The surface covered here is a sheet of strands and an adjoining loop on small ribosomal subunit protein bS6 from Chloroflexota. It mixes hydrophobic and charged side chains, and the binder is an antibody Fv.

Target: MKNYELVFIVHPDLDENAFKDLVEKVKGWIVEAGGQVTKIDLWGKRRLAYLIRKQREGQYVLMHASMPSSACGVLERNLRFQEPVLRFLLTQQ

Starting binder: VH: EVQLVESGGGLVQPGGSLRLSCAASGLTLSEYAMSWVRQAPGKGLEWVSVFIDAEKTNNADSVKGRFTISRDNSKNTLYLQMNSLRAEDTAVYYCARTELMGEMDVWGQGTTVTVSS VL: DIQMTQSPSSLSASVGDRVTITCRASQSIGKALNWYQQKPGKAPKLLIYAADDLLSGVPSRFSGSGSGTDFTLTISSLQPEDFAIYYCQEARVMDLRFTFGPGTKVDIK

Modelled complex:
Amino acid sequence: MKNYELVFIVHPDLDENAFKDLVEKVKGWIVEAGGQVTKIDLWGKRRLAYLIRKQREGQYVLMHASMPSSACGVLERNLRFQEPVLRFLLTQQ
Amino acid sequence: EVQLVESGGGLVQPGGSLRLSCAASGLTLSEYAMSWVRQAPGKGLEWVSVFIDAEKTNNADSVKGRFTISRDNSKNTLYLQMNSLRAEDTAVYYCARTELMGEMDVWGQGTTVTVSS
Amino acid sequence: DIQMTQSPSSLSASVGDRVTITCRASQSIGKALNWYQQKPGKAPKLLIYAADDLLSGVPSRFSGSGSGTDFTLTISSLQPEDFAIYYCQEARVMDLRFTFGPGTKVDIK
């Protein structure tokens, strides 16, 4: 078990219910991998410094998680397949 | 055209204070995160401070408790208040627009701070 | 406590050479690595973010690779204007911390 920081940017036009479902989905992947989400910080819709897939804004979600290092690849693959996710970074604390 | 212009550097004695300014044109500072990064003579880059909004800021451990980052939206200007200055704070200080994922894509030209007796 | 190292500390190469600079993090940072170029007397410029994404307007001879702890900046055909110091930088976004590597100086023969 190690501590990780996950940050991801969600398409600005994702409606509130779909956004909440996506956040819960990401939490679920961490739990299914034997981990625990220890902090969630919703920074809201923010201006991007430059365009990402033609978007000028994105919804930022920051998570701290405790999970086995073997879960990182699966989590990143799952995030990569989420169409509304514009960008993500996963780093060890 | 996007520009960041730092000012307020100078010579100061140890224990003194300075306030650096970073004036922005071509961008609205309240829309972006901003950082201060310094570079001591002949040395590498060192991140100093980040401002996201009034409730989300952080300083490097080396300056924590001595430096305060702030922003005046009406003047479109970022500040770095530097107190209790030490010789090791001698550097060129840059301000930079910071993407929330951490990359710094627009930089000013820097202002020089020298802390010496 | 995360440490960033770069190798080599300096190099000399001829115009047209392929140049490779490495950066190592003391623990996994995924793809949270950025590359900067700094010419003498100038502010740094961002070249690459997220380990391998080229910033718009940066020449295509620059490329990045790596994930986890080992990262590489490559200049496929060195040009005279590429004389500079190159820095890597990691980001721990949630902790609002950023650490630069010590730099690699590239001299043109």

All structures and binding effects are computed, and none has been checked by experiment. Numbering is sequential along each chain. Binder residues are marked VH or VL, and unmarked residues belong to the target. Each round makes swaps in the parent sequence, the best design so far.

## Round 1

Problem: VL I29, in CDR-L1, grazes L90, T91 and Q92. What does VL I29F do?

Solution: It is predicted to weaken binding greatly, and the parent stays. The variant has no reliable pose, so contacts cannot explain the loss.

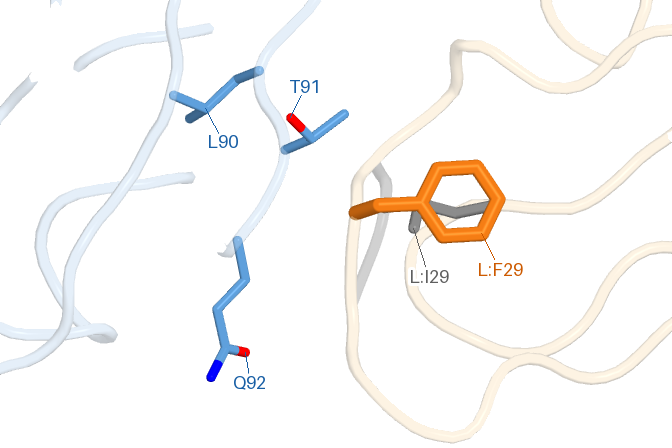
VL I29F, overlaid on the parent's pose near L90, T91 and Q92, with the old side chain gray, the new one orange and target residues blue. Dashes in these pictures mark polar contacts in a single prediction; the text goes by what most predictions agree on, which may be fewer bonds.

## Round 2

Problem: VH D105, in CDR-H3, brushes A49 and Y50. In CDR-L3, VL V93 packs against V7, and both it and VL D95 make backbone hydrogen bonds to E5, whose charge VL D95 shares. How does VH D105N + VL V93L + VL D95S fare?

Solution: It comes out behind in the prediction and is dropped. VL L93 contacts W43 instead of V7 and E5, VL S95 keeps the backbone bond, and VH N105 remains peripheral. No single swap can be blamed from this round.

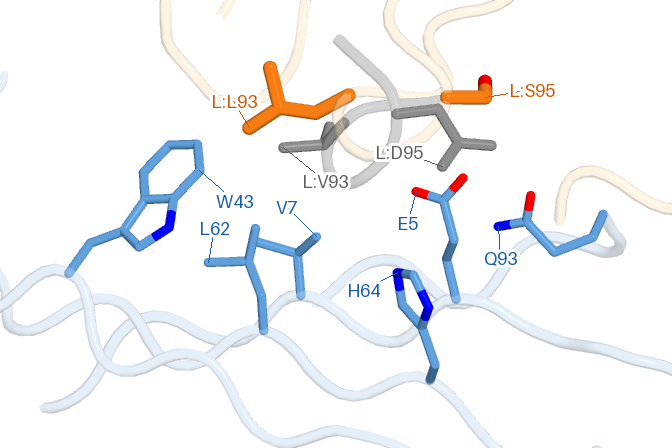
VL V93L + VL D95S beside E5, V7 and W43.

## Round 3

Problem: VL S28, in CDR-L1, forms a backbone-to-backbone hydrogen bond with Q92, while VL I29 and VH D105 make only glancing contacts. What follows from VH D105N + VL S28W + VL I29F?

Solution: Predicted binding is improved, and all three swaps enter the parent sequence. VL W28 keeps the bond and spreads over Y4, C72, L90, T91 and Q92. VL F29 rests on T91, and VH N105 hydrogen-bonds to the A49 backbone. Burying the broad indole ring is a plausible source of the gain, though this round isolates no swap.

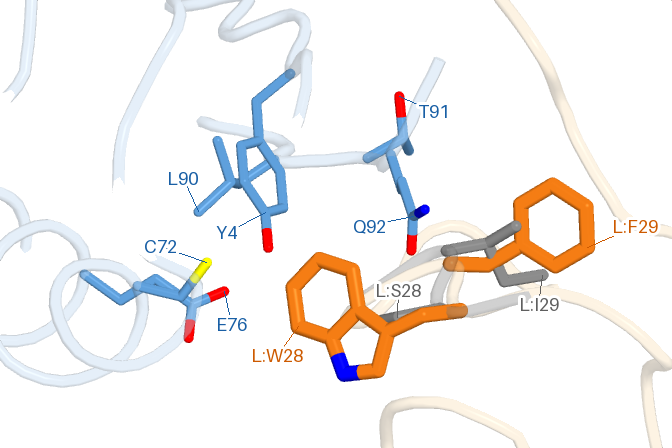
VL S28W + VL I29F with Y4, C72, L90, T91 and Q92.

## Round 4

Problem: VL V93 now contacts just V7. What is the effect of VL V93L alone?

Solution: The swap is computed to be unfavorable, so valine stays. Leucine touches V7, W43 and L62 and makes a backbone hydrogen bond to E5. These added contacts do not explain the loss; the shorter, beta-branched valine may better suit the loop's shape.

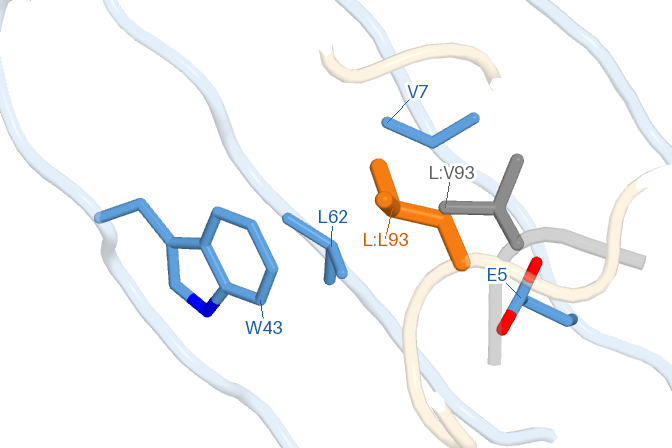
VL V93L among E5, V7, W43 and L62.

## Round 5

Problem: VL D95, which started near E5, has no stable target contact in this parent. How does VL D95S do alone?

Solution: It is predicted to strengthen binding and is carried forward. Serine hydrogen-bonds to E5. Replacing a carboxylate with a small hydroxyl probably turns repulsion from this acidic residue into attraction.

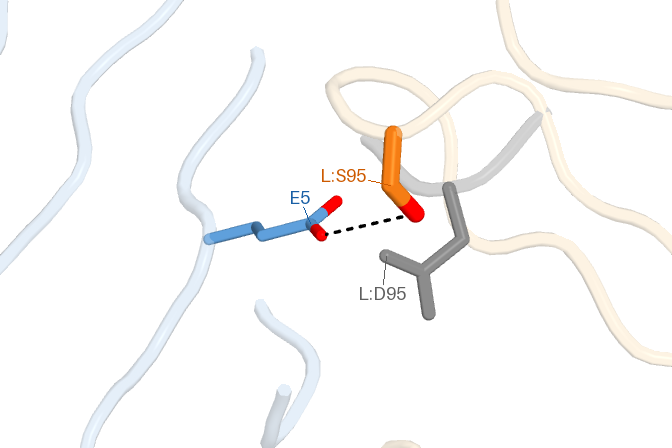
VL D95S next to E5.

## Round 6

Problem: VL W28 covers Y4, C72 and L90 through Q92. What happens with VL W28E?

Solution: The variant is predicted to bind far more weakly and is discarded. No dependable pose emerges. Glutamate is likely a poor substitute on this partly hydrophobic patch, offering less surface and a charge that is costly to bury.

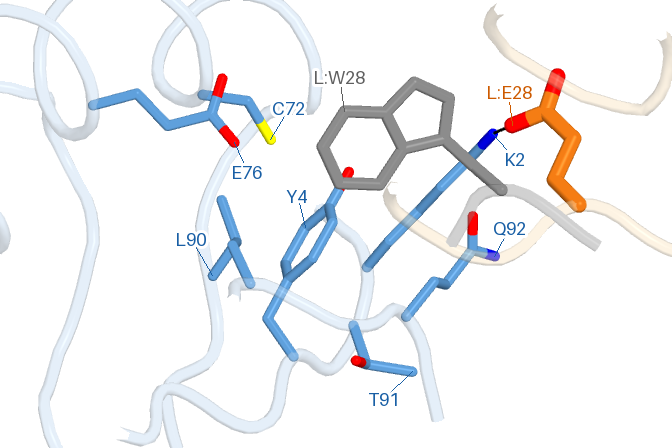
VL W28E with Y4, C72, E76, L90, T91 and Q92.

## Round 7

Problem: Framework residue VL Y49 lies against Y50 and R87. In CDR-L3, VL A91 skims T91 and VL R92 skims E5. What does VL Y49I + VL A91Y + VL R92E do?

Solution: Predicted binding is sharply reduced, and the parent stands. The model cannot place the variant with confidence. Losing an aromatic contact, crowding the loop or putting an acid near E5 could each contribute.

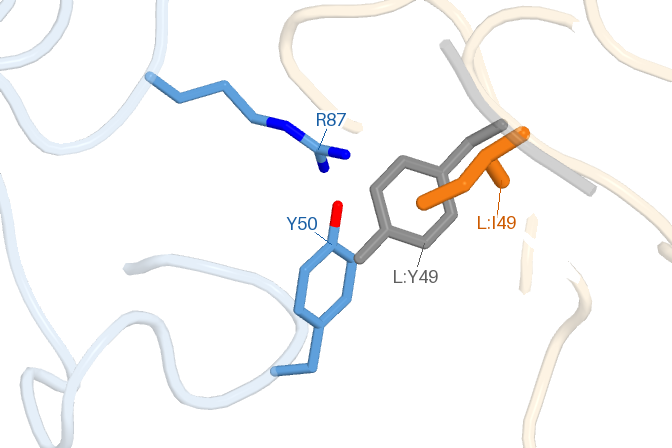
VL Y49I beside Y50 and R87.

## Round 8

Problem: VL aside, CDR-H2 also meets the sheet, where VH K56 leans on W43 near the like-charged R46. How does VH K56V fare?

Solution: It comes out far behind in the prediction, with no trustworthy pose, and is dropped. Lysine's long chain on the W43 ring may be worth more than any repulsion from R46 costs. It also formed a salt bridge with D41 in the starting design, which valine cannot do.

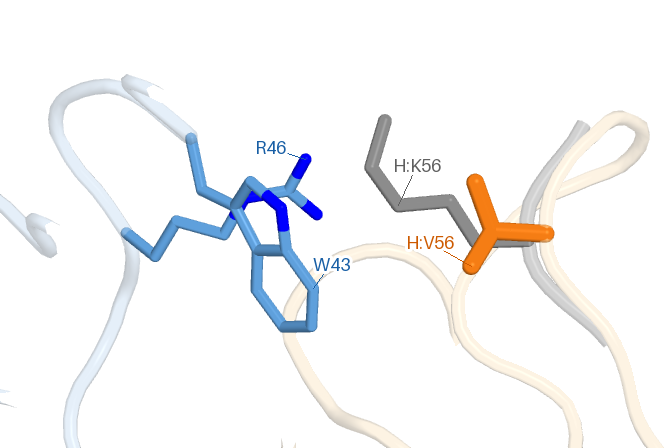
VH K56V overlaid on the parent's pose, with W43 and R46.

## Round 9

Problem: VL G30, in CDR-L1, grazes L90. VL V93 contacts V7, VL M94 lies across E5, K39, D41, L62, M63 and H64, and both make backbone hydrogen bonds to E5. What comes of VL G30W + VL V93W + VL M94N?

Solution: The set is computed to be highly unfavorable and is not kept. Its pose is uncertain. Two tryptophans may crowd the interface, and asparagine lacks methionine's hydrophobic reach, but these effects cannot be separated.

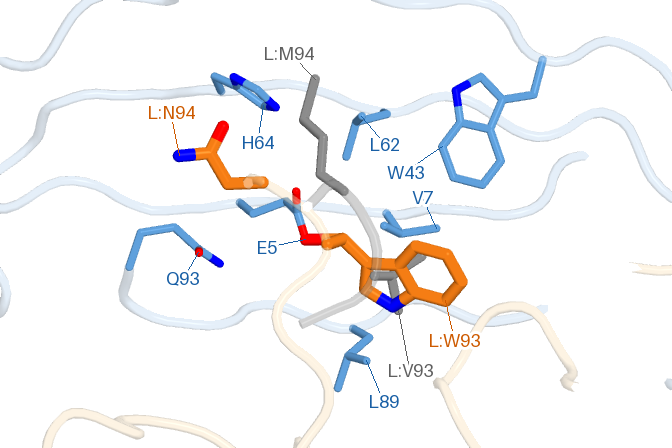
VL V93W + VL M94N near E5, V7, W43, L62 and H64.

## Round 10

Problem: VH L100, in CDR-H3, nestles against W43, R46 and Y60. What does VH L100Y change?

Solution: The variant is predicted to bind more tightly and becomes the parent sequence. Tyrosine touches the same three residues. Its flat ring probably fits better against two aromatics and an arginine, whose positive charge can interact with a ring face.

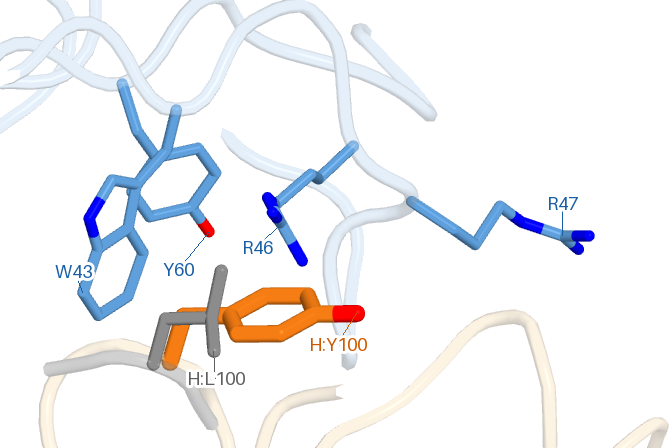
VH L100Y with W43, R46, R47 and Y60.

## Round 11

Problem: VL L55, in CDR-L2, rests against Y50. What is the effect of VL L55F?

Solution: Predicted binding is reduced, so leucine remains. Phenylalanine still contacts Y50, leaving no clear explanation, although the larger, rigid ring may fit less well.

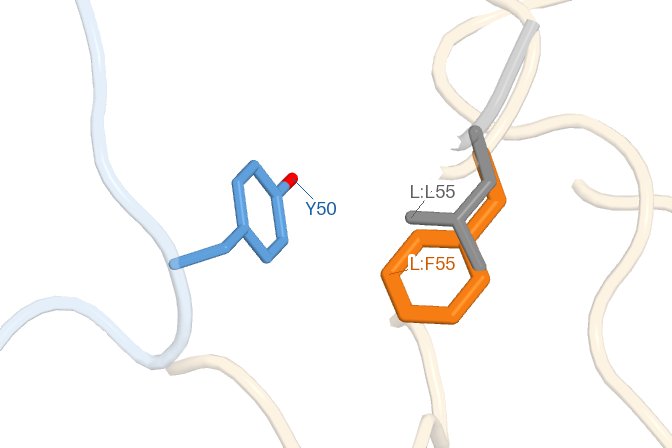
VL L55F beside Y50.

## Round 12

Problem: VH K56 still sits on W43 near R46, both now also touched by VH Y100. How does VH K56V do in this setting?

Solution: Again it is predicted to weaken binding greatly and is rejected. No reliable pose is found, suggesting that the tyrosine cannot make up for the lost lysine.

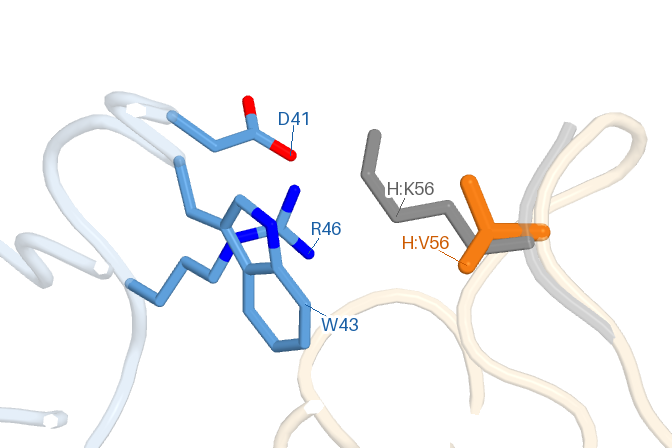
VH K56V overlaid on the parent's pose, with D41, W43 and R46.

## Round 13

Problem: VL L55 contacts only Y50. What happens with VL L55A?

Solution: The variant falls far behind in the prediction, and the parent stays. Alanine makes no lasting target contact. The hydrogen bond from VH R97 to the A49 backbone and the salt bridge from VH E99 to R87 also disappear. Leucine seems the right size to brace Y50 and so support neighboring CDR-H3 contacts.

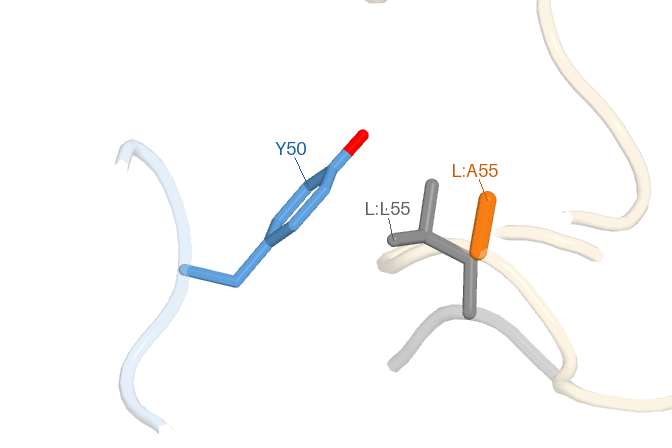
VL L55A beside Y50.

## Round 14

Problem: VL W28 packs across the patch around Y4 and L90 and bonds to the Q92 backbone. What does the reversal VL W28S do?

Solution: Predicted binding is greatly reduced, so tryptophan is retained. Serine only brushes Q92, and hydrogen bonds vanish between VL Q27 and the Q92 backbone and between VL S95 and E5. This isolates the tryptophan's value in the present parent, where it appears to anchor VL.

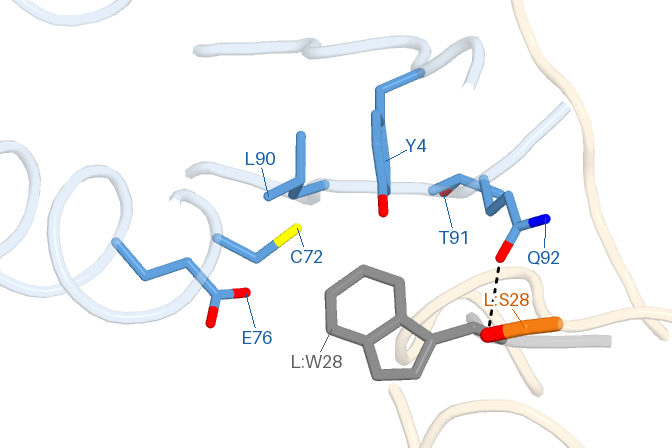
VL W28S with Y4, C72, L90, T91 and Q92.

## Round 15

Problem: VH N105 now only skims A49 and Y50. What follows from the reversal VH N105D?

Solution: Predicted binding is essentially unchanged, and the parent keeps asparagine. Aspartate is equally peripheral, so the hydrogen bond seen in round 3 probably contributed little.

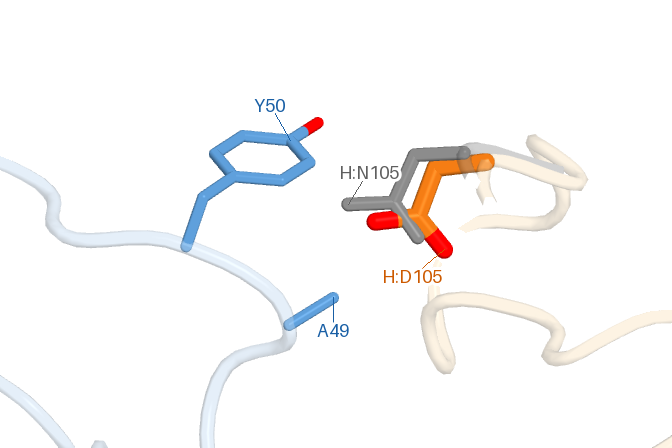
VH N105D near A49 and Y50.

## Round 16

Problem: VL V93 touches V7 and W43 in the current parent. How does VL V93L fare here?

Solution: It is computed to be strongly unfavorable and is dropped. Leucine keeps V7 and gains a backbone hydrogen bond to E5, but loses W43, while VL S95 loses both its hydrogen bonds to E5. Leucine may shift the loop, which would fit all three of its setbacks.

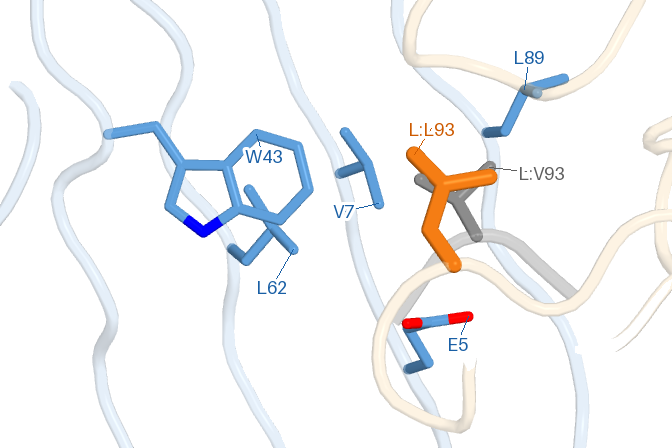
VL V93L with E5, V7, W43, L62 and L89.

## Round 17

Problem: VH E31, in CDR-H1, packs against R47 and forms a salt bridge with it. What does VH E31H do?

Solution: It comes out about level in the prediction, and glutamate stays. Histidine packs against R47 and hydrogen-bonds to it, apparently an adequate replacement for the charge pair.

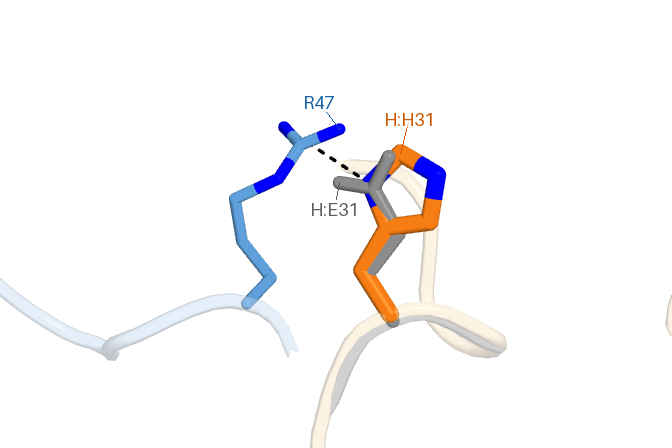
VH E31H beside R47.

## What the target wants

The best design dates from round 10 and carries VH L100Y + VH D105N + VL S28W + VL I29F + VL D95S. It has a confidently modeled interface and is predicted to bind much more tightly than the starting design.

Final binder: VH: EVQLVESGGGLVQPGGSLRLSCAASGLTLSEYAMSWVRQAPGKGLEWVSVFIDAEKTNNADSVKGRFTISRDNSKNTLYLQMNSLRAEDTAVYYCARTEYMGEMNVWGQGTTVTVSS VL: DIQMTQSPSSLSASVGDRVTITCRASQWFGKALNWYQQKPGKAPKLLIYAADDLLSGVPSRFSGSGSGTDFTLTISSLQPEDFAIYYCQEARVMSLRFTFGPGTKVDIK

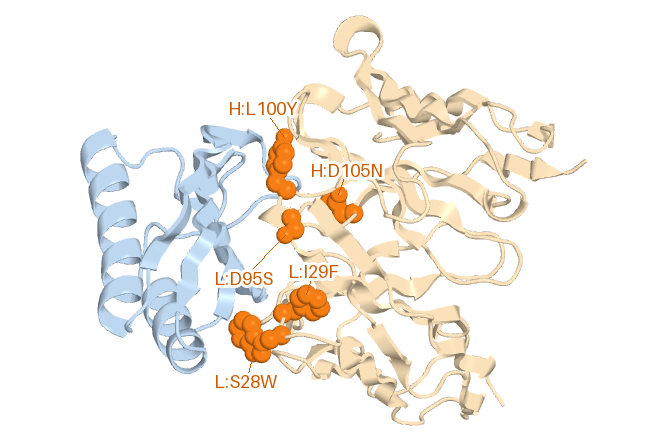
The final complex, with the target pale blue, the binder pale orange and side chains that differ from the start as orange spheres.

The predictions favor aromatics at two sites: VL W28 on the patch of Y4, C72 and L90 through Q92, and VH Y100 against W43, R46 and Y60. Near E5 they favor the neutral hydrogen bonding of VL S95 over an acid. Elsewhere they prefer the original shapes, with compact VL V93 at V7, medium-sized VL L55 at Y50 and long VH K56 on W43. VH positions 31 and 105 tolerate the polar alternatives tried.

Other modeled contacts are never tested singly. VH M101 covers V7 through I9 and R87 through L89, VL M94 covers the region around L62, and VL Y49 meets Y50. Salt bridges join VH D53 to R46, and VH E99 and VH E103 to R87.

The predictions argue against serine or glutamate at VL 28, VL F29 without the neighboring tryptophan, leucine at VL 93, alanine or phenylalanine at VL 55, and valine at VH 56.